The target was an Ltp family lipoprotein from the Terrabacteria group.

Target sequence: MKKGLKVFLTAAIVLSAVACSTTSDEETKTKETKEKIVETKEDTSVPKEYRNALHKAENYSKMMHMSKQRIYDQLTSEYGEKFTPEEAQYAIDNIKGDYLEAALKSAKNYQETMSMSKDAIYDQLTSEYGEKFTAEEAQYAIDNLDE

Starting minibinder sequence: DEDEGKFIFHLKDGKPAFIWISASEEDEEDKYVRVYVKYDGKIFNITYAKNYDLKGVFKERLKDHFSEEDIEEIVKLVEENKGDPDDFAKLFDE

The two are predicted to dock like this:
């Protein structure tokens, strides 16, 4: 299973450890992406802290498949990113990604990694202890899971 | 299912907890870790990065469902099992 191979990357060493092989391709694009991100972040209409919060929110949605509410909580956590509520609210309202797509990817991970049924995945996606997606996002994800 | 990296740990109340650890796909300069904790029929997803206060992040996420003592043990297990899930499973033979 593709995602099963990723499960064994170490949590404690990930900051210094080898990421998946796709990292090398992404690092090449990261150089060009940094140029593009700099162009986007150079929008003088938005203060830097708000742009930084937005960048983090986009990463959480794209890479960690997190819901709007979970991203807000991550951005404002005093143990995490430590943005203000105002910066976090701006960020979650302005990501270029798609929370529906994040929900689908999260659902695929539960299905493939934990062999969960569609009904169990729906409950996990919407749960306050779980992923905190909206009912609409979770339903979209369930409707689009591979059979 | 052995490929899923599960760790079985019995908490203070005697109920088993299962822990999965994985890293994010990296396409930027930041790297994130995802930890799943399954306990009492619930799955908690905790996400953190290099500079996070790990104990604080886990406490913030888990405090309504776990005692502080259990959270500290979960954090210890996550820190100690940065590598092979099989080594972790040997500590908690069923």
């Amino acid at each position: 299973m593709k995602k099963g191979l990723k499960v064994f990357l170490t949590a404690a060493i990930v900051l210094s450890a080898v990421a998946c092989s796709t990292t090398s391709d992404e690092e090449t694009k990261t150089k060009e992406t940094k140029e593009k991100i700099v162009e986007t972040k150079e929008d003088t209409s938005v203060p830097k802290e708000y742009r930084n919060a937005l960048h983090k929110a986009e990463n959480y949605s794209k890479m960690m498949h997190m819901s709007k509410q979970r991203i807000y909580d991550q951005l404002t956590s005093e143990y995490g990113e430590k943005f203000t509520p105002e910066e976090a609210q701006y960020a979650i309202d302005n990501i270029k990604g798609d929370y529906l797509e994040a929900a689908l990817k999260s659902a695929k991970n539960y299905q493939e990694t934990m062999s969960m049924s569609k009904d169990a995945i729906y409950d996990q996606l919407t749960s306050e202890y779980g992923e905190k997606f909206t009912a609409e996002e979770a339903q979209y994800a369930i409707d689009n899971l591979d059979e | 299912d052995e490929d899923e990296g599960k760790f079985i740990f019995h908490l203070k109340d005697g109920k088993p907890a299962f822990i999965w650890i994985s890293a994010s796909e990296e396409d930027e300069e930041d790297k994130y870790v995802r930890v799943y904790v399954k306990y009492d029929g619930k799955i908690f997803n905790i996400t953190y990065a290099k500079n996070y206060d790990l104990k604080g992040v886990f406490k913030e996420r888990l405090k309504d469902h776990f005692s502080e003592e259990d959270i500290e043990e979960i954090v210890k297990l996550v820190e100690e099992n940065k590598g092979d899930p099989d080594d972790f499973a040997k500590l908690f033979d069923e």

All structures and binding effects described here came from computational models, and none was measured in an experiment.

## Variant 1: R61→E

R61→E, in the binder's first helix, was predicted to be tolerated but brought no gain. The arginine had hydrogen-bonded to the backbone of target Y129 and G130 while lying near the like charges of target R70 and K132. Glutamate made no lasting contact, so relief from repulsion may have been offset by the lost bonds. The starting design remained the incumbent, the best design so far.

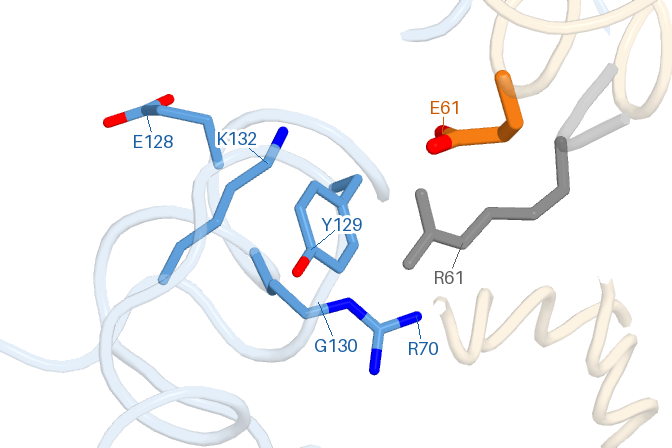
R61→E near target R70, Y129, G130 and K132, with the old side chain in gray, the new one in orange and target residues in blue. Here and below, any dashes link polar atoms that lie close in one sampled model; the discussion ignores those that don't recur across predictions.

## Variant 2: T47→I

With T47→I in the binder's fourth strand, the modelled interaction got stronger. Threonine had rested against target Y60, M64 and M66, hydrogen-bonding to target R70 and, through its backbone, to Q74. Isoleucine gave up the R70 bond and the Y60 contact but kept the rest. As the binder resettled, its Y32 gained a hydrogen bond to target N59. A fully nonpolar, β-branched side chain probably suited both the strand and the neighboring methionines. This variant became the incumbent.

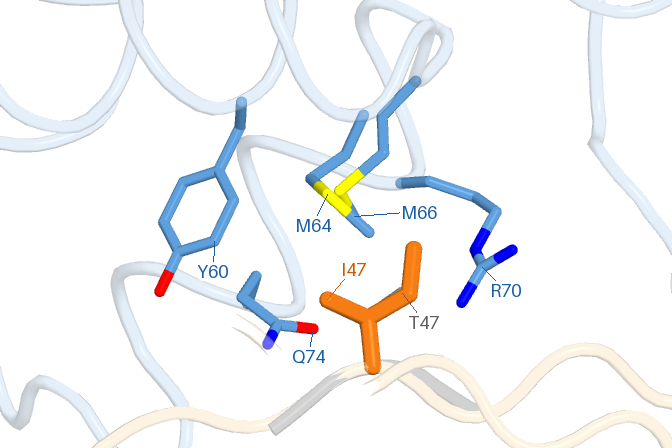
T47→I among target Y60, M64, M66, R70 and Q74.

## Variant 3: N45→S

The mutation N45→S, on the same strand, scored level with the incumbent and was not kept. Asparagine had lain against target E131 and hydrogen-bonded to it. The shorter serine lost E131 but added a hydrogen bond to target R70, while the backbone bond to R70 persisted. One polar partner seemed to substitute for another.

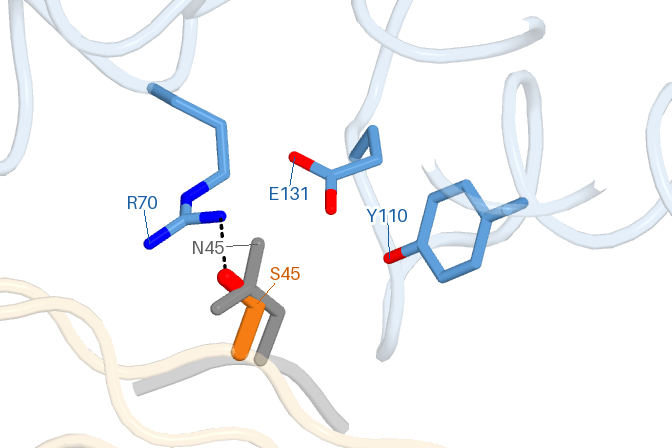
N45→S with target R70, Y110 and E131.

## Variant 4: V57→P

V57→P, in the first helix, was predicted to be severely damaging and was discarded. Valine had sat against target Y79, which proline only grazed. The binder moved, losing hydrogen bonds from its Y36 to target N109, from its Y52 to target Y60, and between the backbones of its D53 and target Y79. Proline lacks the amide hydrogen needed for helical bonding, so local distortion may have spread across the interface.

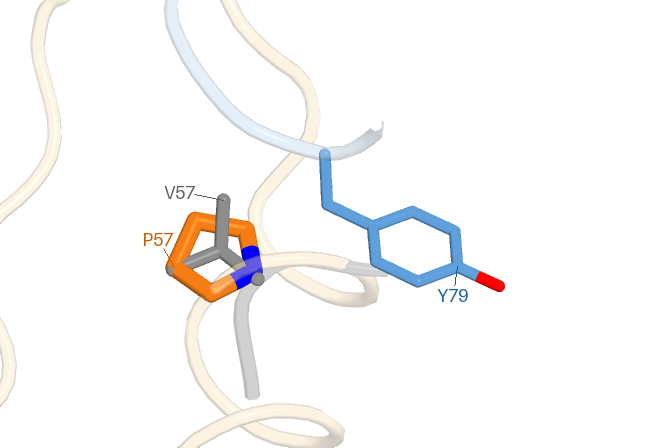
V57→P beside target Y79, with the old binder superimposed on the new pose.

## Variant 5: E25→T

Making E25→T in the second strand left predicted affinity essentially unchanged. Glutamate had only brushed target T10, and threonine found no regular partner. Binder W20 picked up a contact with target T113 as the complex adjusted, without evident benefit. The incumbent stood.

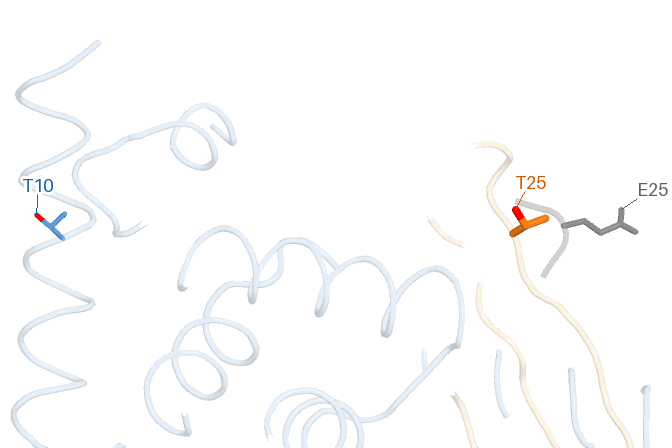
E25→T near target T10.

## Variant 6: Y52→K

Y52→K, in the loop after the fourth strand, was expected to reduce affinity and was dropped. Tyrosine had covered target G80 and E81 and hydrogen-bonded to target Y60, Q74 and E81. Lysine replaced all this with a salt bridge to E81, and binder D53 lost its backbone bond to target Y79. Ion pairs at a surface compete with water, and this one apparently could not make up for what was lost.

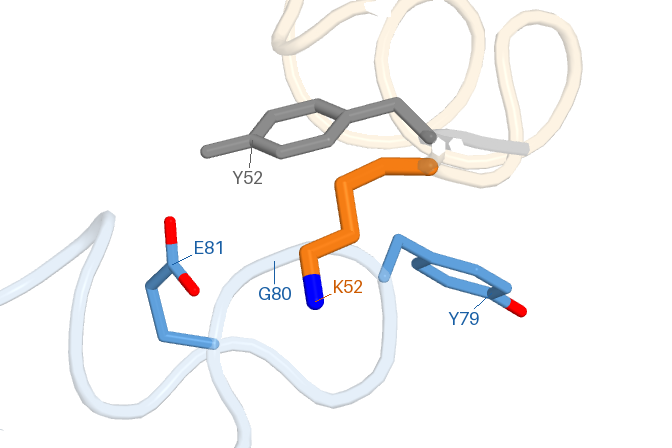
Y52→K by target Y79, G80 and E81, with the old binder overlaid on the new pose.

## Variant 7: F9→L

F9→L, in the first strand, scored above the incumbent and replaced it. Neither phenylalanine nor leucine touched the target consistently, so the contacts did not explain the gain. The binder did sit differently, and a change in its internal packing may have altered how it presented its binding face.

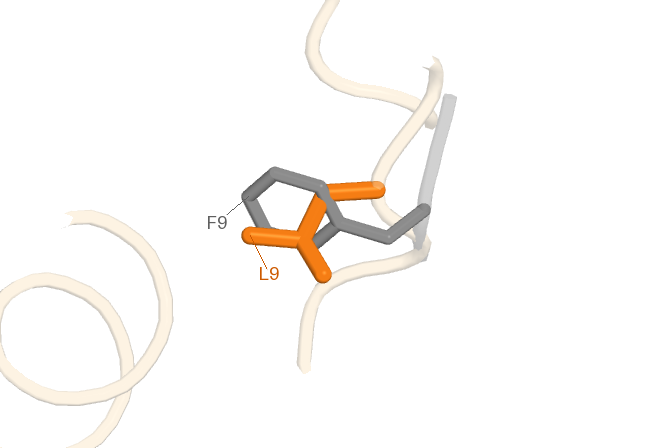
F9→L, with the old binder superimposed on the new pose and no target residue near enough to draw.

## Variant 8: E2→K

The charge reversal E2→K, in the binder's N-terminal loop, was predicted to be neutral. Neither side chain engaged the target, which probably left the new charge with little to act on. Glutamate was retained.

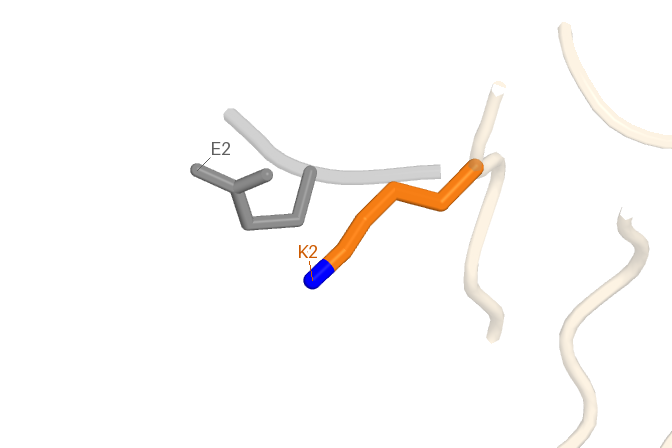
E2→K, with the old binder overlaid on the new pose and no target residue in drawing range.

## Variant 9: Y36→L

After Y36→L in the third strand, the modelled interaction was about as strong as before. Tyrosine had hydrogen-bonded to target N109 and leaned on target Y110 and M114. Leucine, shorter and without a hydroxyl, lost the bond and only skimmed the other residues. Binder K38 came to rest against M114, however, and its aliphatic stem may have compensated. The mutation was not adopted.

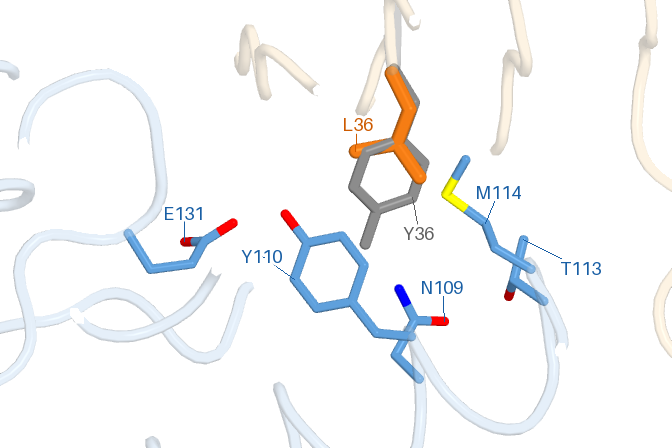
Y36→L facing target N109, Y110, T113 and M114.

## Variant 10: A49→S

A49→S, in the fourth strand, made no appreciable difference to predicted binding. Alanine had been at the very edge of contact with target Y60, and serine held no contact at all. With little to lose and no target partner for the hydroxyl, the exchange appeared inconsequential, and alanine stayed.

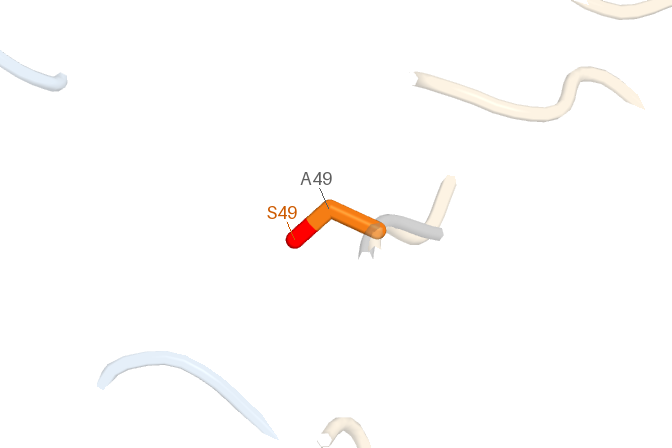
A49→S, with the old binder superimposed on the new pose and no target residue close enough to show.

## Variant 11: Y52→M

The loop mutation Y52→M was predicted to be advantageous, and it was carried forward. Methionine gave up tyrosine's hydrogen bonds to target Y60, Q74 and E81 but continued to lie over G80 and E81. Binder D53 again lost its backbone bond to target Y79.

Lysine had forfeited the same bonds, so their loss alone could not account for the opposite outcomes. The visible difference was that methionine preserved the close fit against the target loop. A flexible, uncharged side chain may have made that fit without the cost of stripping water from a polar group.

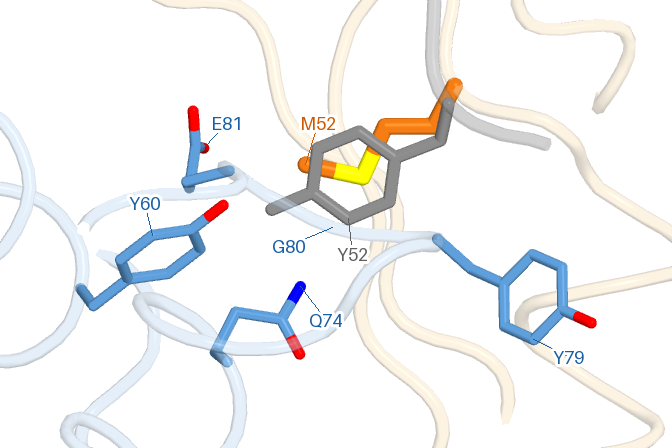
Y52→M with target Y60, Q74, Y79, G80 and E81.

## Variant 12: S24→K

S24→K, in the second strand, scored alongside the incumbent and was set aside. Serine had scarcely reached target M63 and M64, whereas the longer lysine settled against M64. Meanwhile binder D30 lost a hydrogen bond to target H55, which may have canceled the benefit.

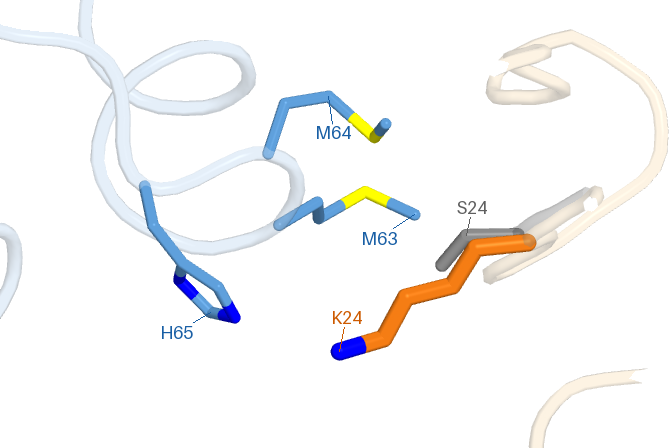
S24→K next to target M63, M64 and H65.

## Variant 13: Y48→R

Y48→R, in the fourth strand, weakened the modelled interaction and was rejected. Both side chains made only glancing contact with target Q74, so the local contacts offered little explanation. The binder repositioned, bringing its M52 against Q74 but breaking the salt bridge between its E26 and target K62. The cost was probably indirect, perhaps because the aromatic ring had helped support the binder's own structure.

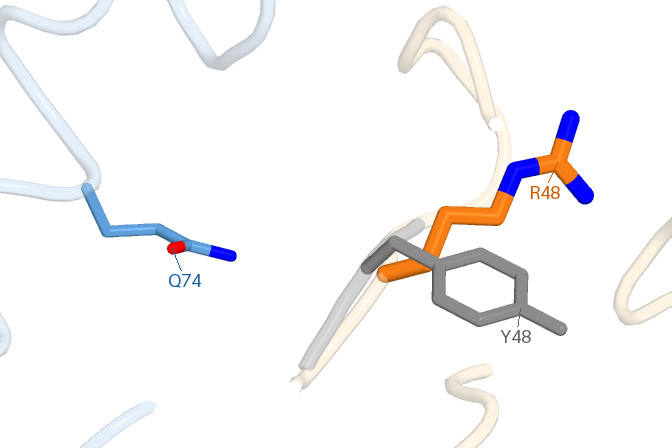
Y48→R near target Q74.

## Variant 14: N45→S

N45→S, now made in an incumbent that also carried L9 and M52, was again predicted to be tolerated without improvement. Serine once more traded target E131 for a hydrogen bond to target R70 and kept the backbone bond. Binder I43 gained contact with target Q124, while binder R61 approached the like charge of target K132. The repeat suggested that either small polar residue could serve, and asparagine remained.

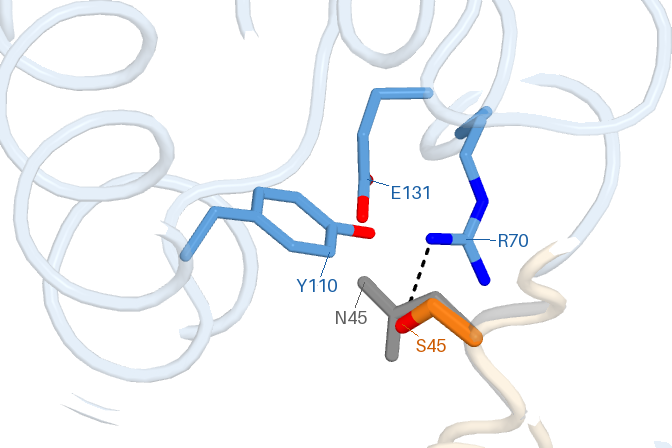
N45→S with target R70, Y110 and E131, the old binder overlaid on the new pose.

## Variant 15: H10→N

Predicted affinity held steady with H10→N in the first strand. Neither residue made sustained contact with the target, and the accompanying movement of the binder brought no apparent advantage. The incumbent was unchanged.

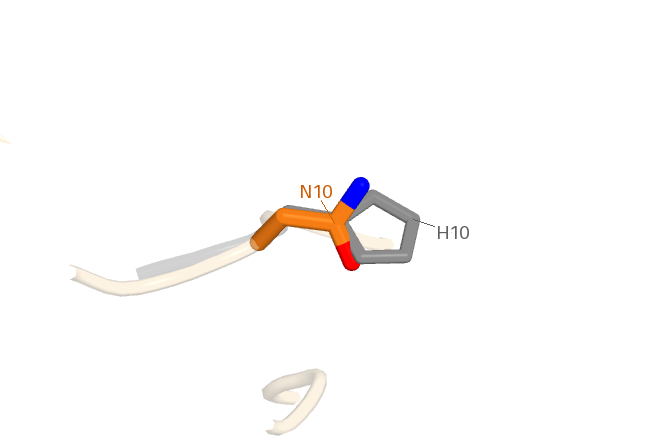
H10→N, with the old binder superimposed on the new pose and no target residue near enough to appear.

## Variant 16: F44→A

F44→A, in the fourth strand, was expected neither to enhance nor to reduce affinity, and it was not retained. Alanine still met target Y129, as phenylalanine had, and binder I43 added a contact with target Q124. The contact with Y129 apparently did not require an aromatic ring.

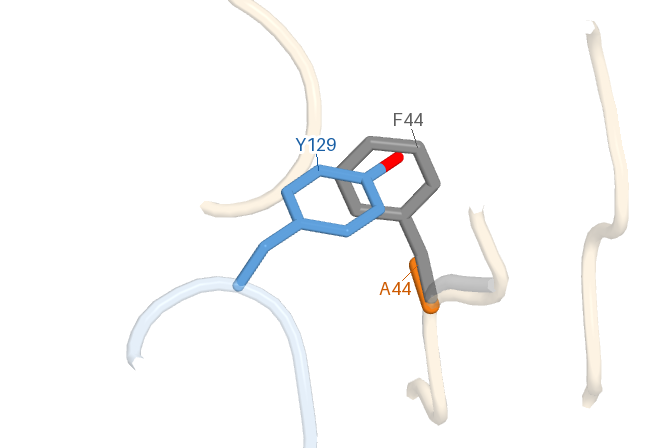
F44→A against target Y129.

## The resulting design

The best design overall combined T47→I, F9→L and Y52→M. It scored far above the starting design, and its interface was modelled with confidence.

Final sequence: DEDEGKFILHLKDGKPAFIWISASEEDEEDKYVRVYVKYDGKIFNIIYAKNMDLKGVFKERLKDHFSEEDIEEIVKLVEENKGDPDDFAKLFDE

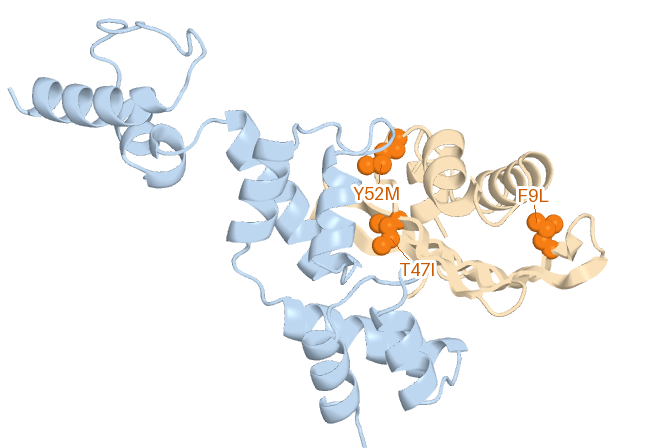
The final complex, with the target in pale blue, the binder in pale orange and side chains that differ from the start as orange spheres.

## What the target favored

The predictions favored a binder whose strands laid nonpolar side chains over the target's methionines and tyrosines. In the final model, binder I47 met target Y60, M64 and M66, with binder Y32 and R34 also covering M64. Binder W20, Y36 and I43 gathered around target M114. The backbone of the fourth strand supplied hydrogen bonds from positions 43, 45 and 47 to target Q124, R70 and Q74. Around these patches, binder E26 paired with target K62, D30 bonded to target H55 and N59, and E60 bonded to target S77. Positions 20, 26, 30, 32, 34, 43 and 60 were never varied, so their importance was inferred from contacts alone.

Among the tested positions, the models preferred a branched hydrophobic residue at 47, a flexible nonpolar one at 52 over target G80 and E81, and leucine at 9, outside the interface. Position 45 accepted either small polar residue, while 36 and 44 tolerated smaller hydrophobic ones. The predictions argued against lysine at 52, despite its salt bridge, and against arginine in place of tyrosine at 48. Most strongly, they disfavored proline at 57, where valine in an intact helix rested against target Y79.